The target is a heavy metal-binding domain-containing protein from Actinomadura, or possibly one domain of it. The site is mainly a β-sheet surface rich in aromatic and other nonpolar side chains, with a few charged residues on neighboring helices and loops.

Target sequence: MIPIYTTDTVPTATGPVAVLHAWPVWVNASDNISRGLDALAQSAARGGAHAIVGMRISSFAGDGLGIMHSFVGTAVVLNTSAST

Starting design, a 65-residue minibinder: SDELLKKLFSNVEVTSPEEFMKNIDEIIKLMREARKKGKLKVEEKKIEEFRRGAERVMRRLKRLN

This is the structural model for those sequences.
């Protein structure tokens, strides 16, 4: 699973890494936060993302309903080939 | 009501920032409709907070791209 951060940038020991591409990722999951996180990461990874930043979870409950969790974040492709 | 809940719990494949906000606005409409019908017990403030979270993603995207 690619890393998911709630912070706006990817924390790295080597300093800031440029973002080449970014796009929104969003999934809804009705009963399992871990499944929702995995689905979010898989969606971003399918697009070639190295990480998700700014991830937030919203949870909604209904009368007689299960809980819906909504996962929103920013998928990012990092410029790891610019090591020169 | 079951159709509303089905749409609320369905995954949405997002391919662009434009489609992302359209899909967020559609879900918000469905949340408000379900709330009116008593199927979703959520305060309007929570729905607005959800929308603000999506808007934050959009502002972030403009800075990164």
């Amino acid at each position: 699973m690619i890393p998911i951060y709630t912070t706006d940038t990817v924390p790295t020991a080597t300093g800031p890494v440029a973002v080449l591409h970014a796009w929104p990722v969003w999934v809804n999951a009705s009963d399992n936060i871990s499944r929702g996180l995995d689905a979010l990461a898989q969606s971003a990874a399918r697009g070639g993302a190295h990480a998700i930043v700014g991830m937030r979870i919203s949870s909604f409950a209904g009368d007689g309903l299960g809980i819906m969790h909504s996962f929103v974040g920013t998928a990012v492709v990092l410029n790891t080939s610019a090591s020169t | 009501s079951d159709e509303l809940l089905k749409k609320l719990f369905s995954n949405v494949e997002v391919t662009s920032p434009e489609e992302f906000m359209k899909n967020i606005d559609e879900i918000i409409k469905l949340m408000r409709e379900a709330r009116k019908k008593g199927k979703l017990k959520v305060e309007e403030k929570k729905i607005e907070e959800f929308r603000r979270g999506a808007e934050r993603v959009m502002r972030r995207l403009k800075r990164l791209n």

All structures and outcomes here are computational predictions, untested by experiment. Each candidate makes substitutions in the working design, the best binder so far.

## Candidate 1

In the binder's second helix, Ile24 rests on target Trp26 and Met31 on target Phe60. What do Ile24Arg and Met31Phe do together?

Result: Predicted binding is far weaker, and no reliable pose emerges. A charge in a nonpolar contact or a bulky ring could be responsible. Neither substitution is kept.

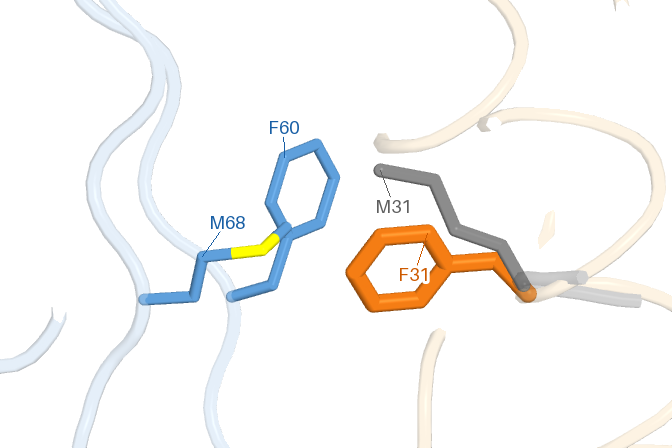
Met31Phe laid onto the earlier pose near target Phe60 and Met68, with the old side chain gray, the new one orange and target residues blue. Each close-up shows one of several predicted models, with close polar atoms joined by dashes; the text goes by what most predictions agree on, which may be fewer bonds.

## Candidate 2

How does Met31Val alone fare at that contact with target Phe60?

Result: It underperforms in silico and is dropped. Its placement is uncertain, but short, branched valine may lack methionine's reach and suit the helix less well.

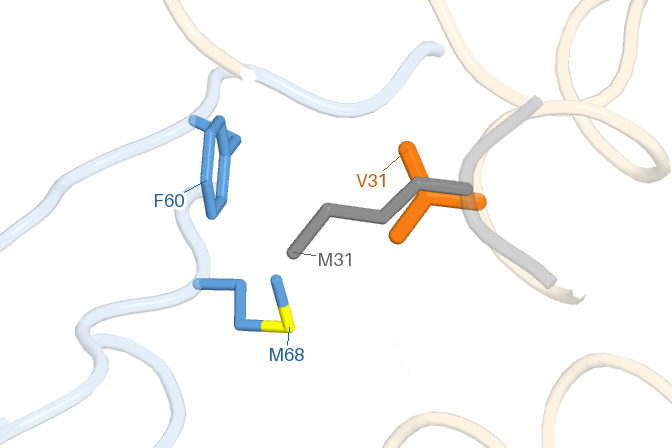
Met31Val beside target Phe60 and Met68.

## Candidate 3

Binder Pro17, in a loop, lies against target Pro24, while Gly53, in the binder's third helix, has no steady partner. What follows from Pro17Met and Gly53Asn?

Result: Predicted binding is stronger, and this becomes the working design. Met17 only grazes Pro24, but Asn53 meets target Arg56 and hydrogen-bonds to target Ser58. Target Asp8 switches its salt bridge from binder Arg60 to binder Arg56. Asparagine's new contacts may explain the gain, though neither substitution is tested alone.

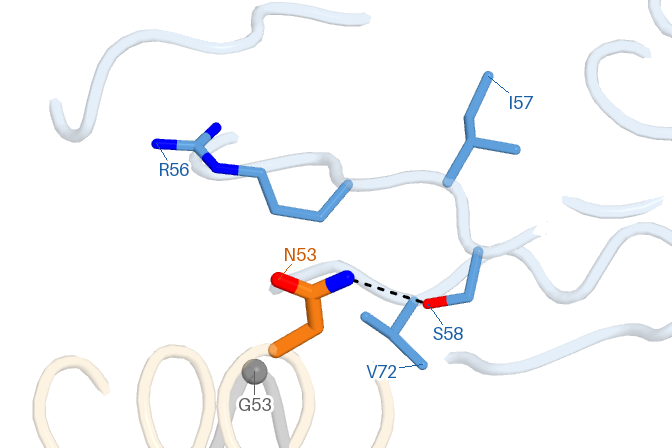
Gly53Asn with target Arg56, Ile57, Ser58 and Val72.

## Candidate 4

Binder Phe50 sits against target Trp26, Ser58, Phe60 and Ser70. Further along the third helix, binder Arg56 pairs with target Asp8 but also touches the like-charged target Arg56. What about Phe50Trp with Arg56Ala?

Result: The candidate is expected to be a much weaker binder and is discarded. It has no dependable pose. Tryptophan may be too large, and alanine gives up a salt bridge along with any repulsion.

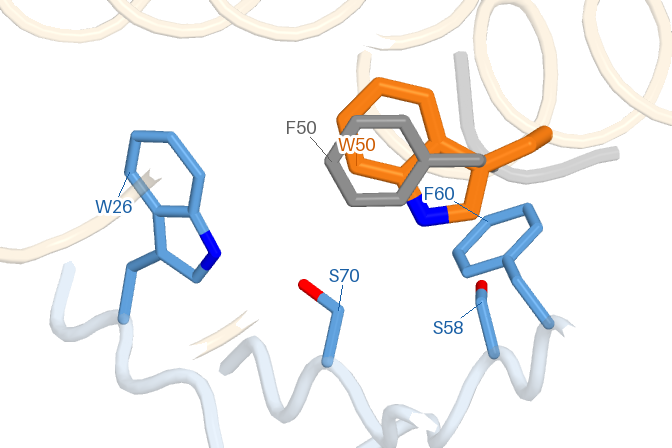
Phe50Trp overlaid on the earlier pose, with target Trp26, Ser58, Phe60 and Ser70.

## Candidate 5

Leu40, in a binder loop, only brushes target Ala61 and Gly62. What is the effect of Leu40Arg?

Result: It is predicted to be very harmful and is rejected. The binder cannot be placed reliably, which such slight contacts do not explain. Leucine may support the binder's own fold.

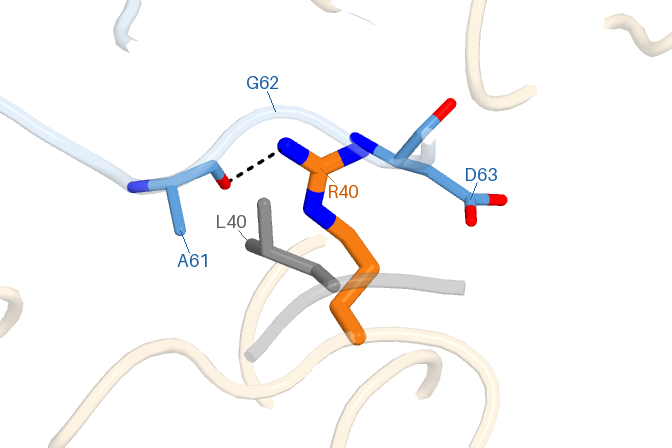
Leu40Arg near target Ala61, Gly62 and Asp63.

## Candidate 6

Binder Asn53 touches target Arg56 and hydrogen-bonds to target Ser58. How does Asn53Gln compare?

Result: This candidate is predicted to bind far more weakly, so Asn53 stays. No trustworthy pose is found, but the extra methylene may push the amide beyond the space that suits it.

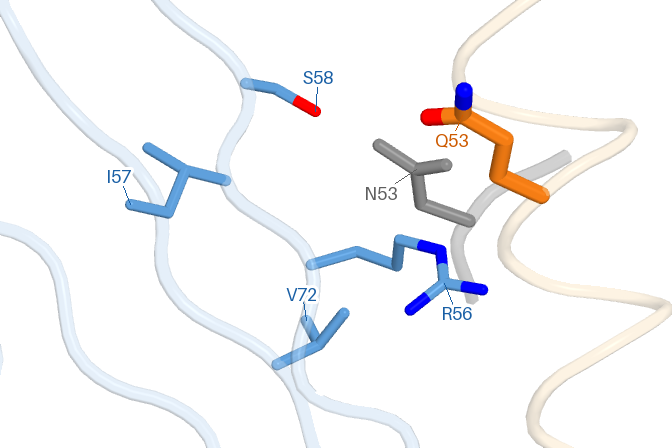
Asn53Gln superimposed on the earlier pose, near target Arg56 and Ser58.

## Candidate 7

Ile27, in the binder's second helix, leans on target Trp26. What happens with Ile27His?

Result: It outperforms the working design in silico and is carried forward. His27 still contacts Trp26, and binder Arg60 regains its salt bridge with target Asp8. A flat, partly polar ring may suit this side of the tryptophan better than a branched hydrocarbon.

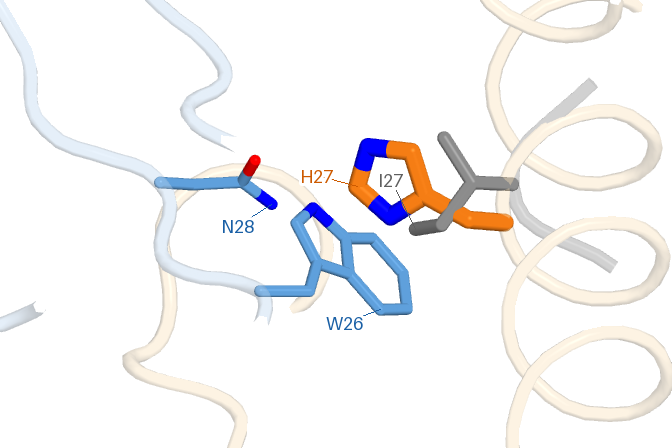
Ile27His beside target Trp26 and Asn28.

## Candidate 8

Binder Asn23, in the second helix, touches target Trp26. Binder Leu61, in the third, covers target Ala22, Trp23, Pro24 and Thr74. How do Asn23Ser and Leu61Met fare?

Result: Predicted binding is weaker, and the working design stands. Ser23 touches and hydrogen-bonds to Trp26, while Met61 loses Thr74. Binder Met17 settles onto target Pro24, and binder Lys39 forms a backbone hydrogen bond with target Asp63. These mostly added contacts do not explain the decline.

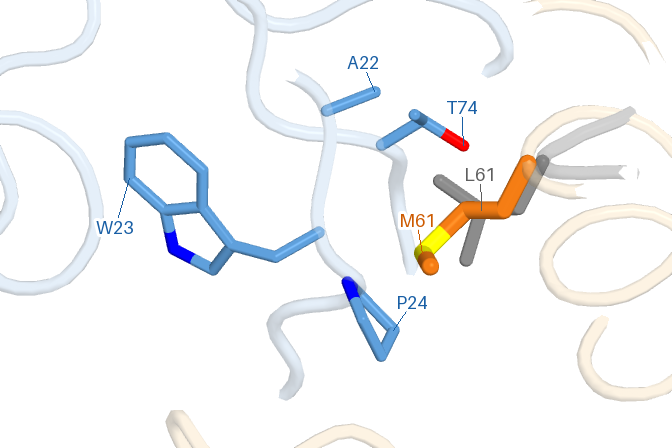
Leu61Met with target Ala22, Trp23, Pro24 and Thr74.

## Candidate 9

Binder Met17 scarcely reaches target Pro24, part of the patch beneath binder Leu61. What if Leu61Met is paired with Met17Pro?

Result: The pair is predicted to be helpful, and both are kept. Pro17 again rests on Pro24, and Met61 contacts target Ala22, Trp23 and Pro24. Binder Val57 gains packing and a backbone hydrogen bond with target Thr74, binder Val12 meets target Asn28, and binder Asn23 eases off target Trp26. Since Leu61Met also appears in the previous candidate, the accompanying substitutions probably make the difference, perhaps through proline stiffening its loop.

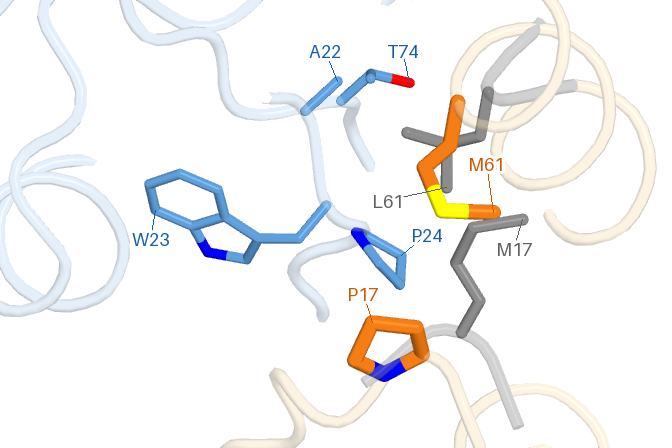
Leu61Met and Met17Pro around target Ala22, Trp23, Pro24 and Thr74.

## Candidate 10

Binder His27 lies on target Trp26. What does His27Ile do in this new background?

Result: The reversion is predicted to bind more weakly, so histidine remains. Ile27 still touches Trp26, and binder Asn23 returns to it, but binder Val12 loses its packing against target Asn28. Both comparisons suggest that histidine's ring fits better here.

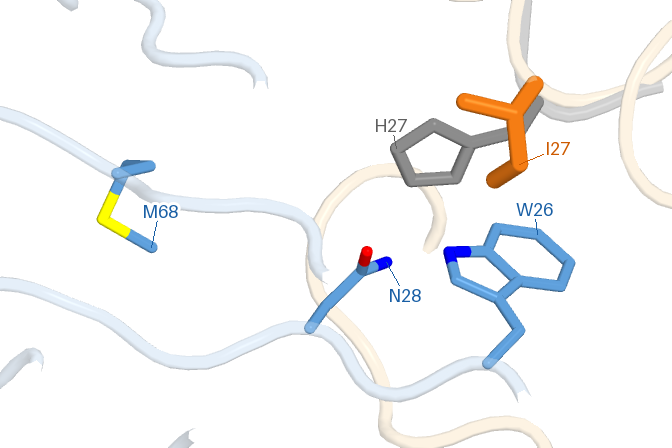
His27Ile near target Trp26, Asn28 and Met68.

## Candidate 11

Phe9, in the binder's first helix, contacts target Gly62, Leu65, Ile67 and Met68. Binder Phe50 spans target Trp26, Ser58, Phe60 and Ser70. What comes of Phe9Met with Phe50Leu?

Result: The pair underperforms in silico and is set aside. Met9 retains only Leu65 and Met68, and Leu50 only Ser58. Binder Glu13 also loses target Ser43, and binder Met61 loses target Pro24. The rings probably cover this broad surface better, though their separate contributions are unknown.

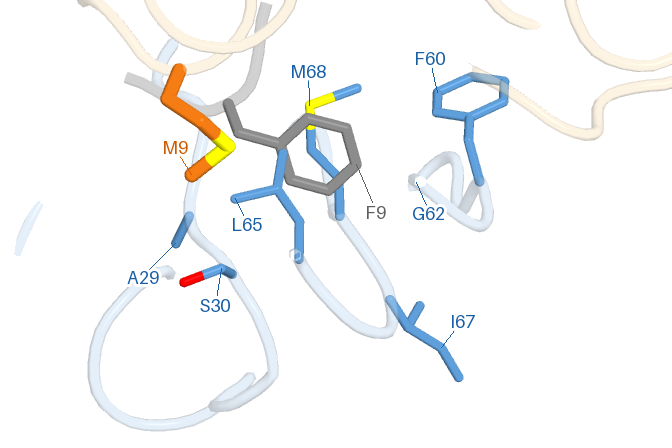
Phe9Met among target Gly62, Leu65, Ile67 and Met68.

## Candidate 12

Binder Leu40 skims target Ala61 and Gly62, while the binder's terminal Asn65 touches target Ala22 and hydrogen-bonds to its backbone. How do Leu40Asn and Asn65Ala perform?

Result: Predicted binding is much weaker, and neither is adopted. The pose is unresolved. Alanine cannot make a side-chain hydrogen bond, and another polar replacement for Leu40 may disturb the loop.

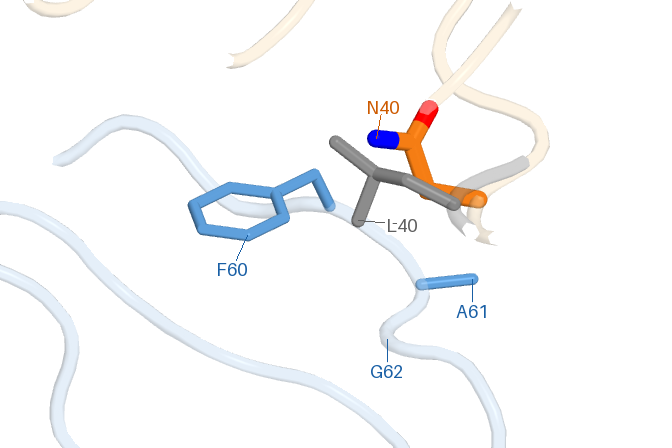
Leu40Asn beside target Phe60, Ala61 and Gly62.

## Candidate 13

Binder Phe9 occupies the patch around target Leu65 and Met68, and binder Asn65 bonds to target Ala22. What about Phe9Leu with Asn65Phe?

Result: Together they are predicted to be very harmful and are dropped. No convincing complex forms. Losing either the ring at position 9 or the amide at position 65 could account for this.

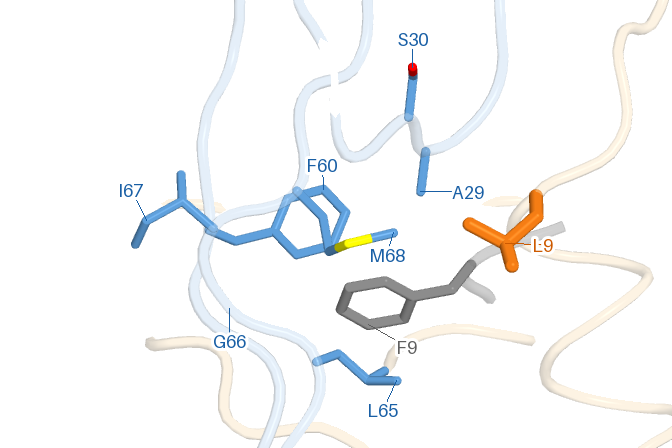
Phe9Leu with target Phe60, Leu65, Ile67 and Met68.

## Candidate 14

Within a binder loop, Gly38 lightly touches target Asp63, and Val42 rests on target Phe60. What do Gly38Met and Val42Ser do?

Result: The candidate is expected to be a far weaker binder and is rejected. Its placement is unreliable. The loop may need glycine's flexibility, or serine may be too polar for Phe60.

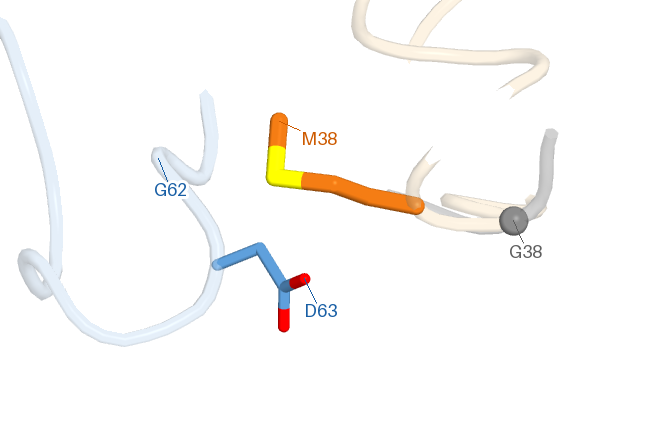
Gly38Met near target Gly62 and Asp63.

## Candidate 15

Binder Asn11, in a loop, makes faint contact with target Asn28 and Ala29, as binder Asn23 now does with target Trp26. How do Asn11Glu and Asn23Ser fare?

Result: This candidate is predicted to bind more tightly and becomes the working design. Glu11 forms a salt bridge with target Arg35, and Ser23 sits against Trp26. Charge pairing is a plausible cause, although serine may contribute in this background.

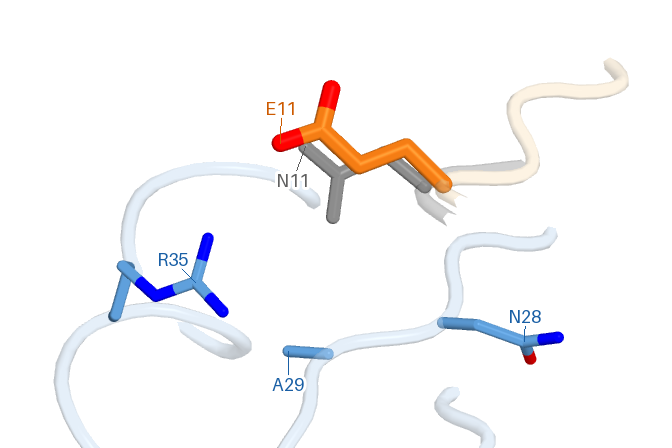
Asn11Glu with target Asn28, Ala29 and Arg35.

## Candidate 16

Ala54, in the binder's third helix, just reaches target Val72. What is the effect of Ala54Leu?

Result: Predicted binding is far weaker, so alanine stays. Leu54 contacts target Trp26 and Val72, and binder Leu8 and Lys41 gain backbone hydrogen bonds. However, binder Val12 loses its backbone bond to target Asn28, binder Glu13 leaves target Val27, and binder Ile24 leaves Trp26. The larger side chain probably acts as a wedge, displacing its neighbors.

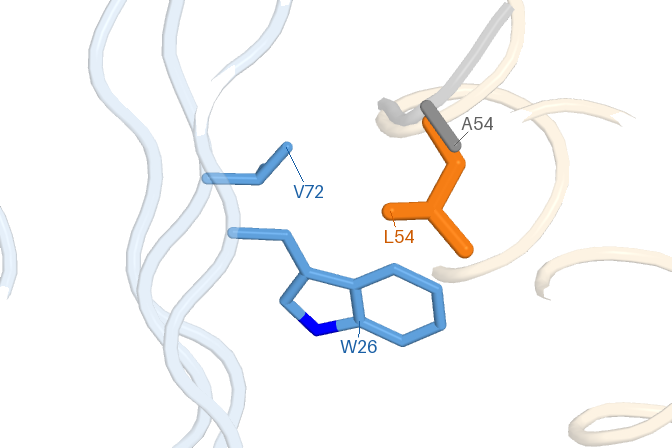
Ala54Leu against target Trp26 and Val72.

## What the target wants

The best design overall is candidate 15, which carries Asn11Glu, Asn23Ser, Ile27His, Gly53Asn and Leu61Met. Its modelled interface is confident, and its predicted binding is far stronger than the starting design's.

Final sequence: SDELLKKLFSEVEVTSPEEFMKSIDEHIKLMREARKKGKLKVEEKKIEEFRRNAERVMRRMKRLN

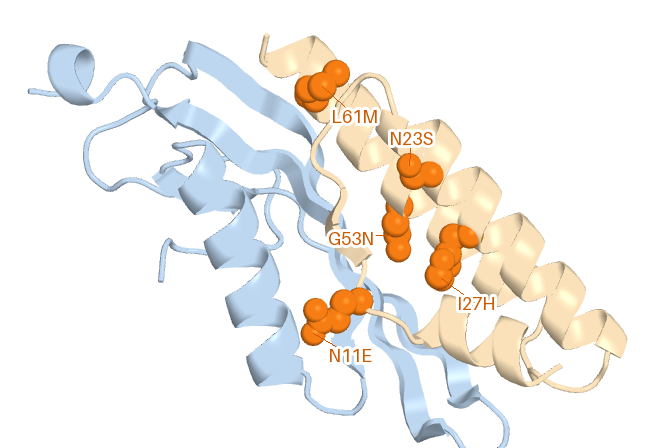
The final complex, with the target pale blue, the binder pale orange and side chains that differ from the start as orange spheres.

The predictions favor a closely fitted, largely nonpolar core. Binder Phe20, Ile24, His27 and Phe50 surround target Trp26, with histidine preferred to isoleucine at position 27. Binder Met31, Val42 and Phe50 cover target Phe60, the ring of binder Phe9 covers target Leu65 and Met68, and binder Pro17, Val57 and Met61 gather at target Pro24.

Around this core, the favored design makes well-matched polar contacts. Binder Val12 and Val14 pair backbones with the target strand, and binder Glu11, Glu13 and Arg60 complement target Arg35, Arg46 and Asp8, respectively. Short amides appear to suit binder position 53 and, less certainly, 65.

The predictions argue against adding bulk at binder position 54, lengthening Asn53, shortening Met31 or making Leu40 polar. Paired substitutions also caution against replacing binder Phe9 or Phe50, or putting polar side chains at positions 24 and 42. Extra contacts alone do not ensure stronger predicted binding, and even a residue that hardly meets the target can matter.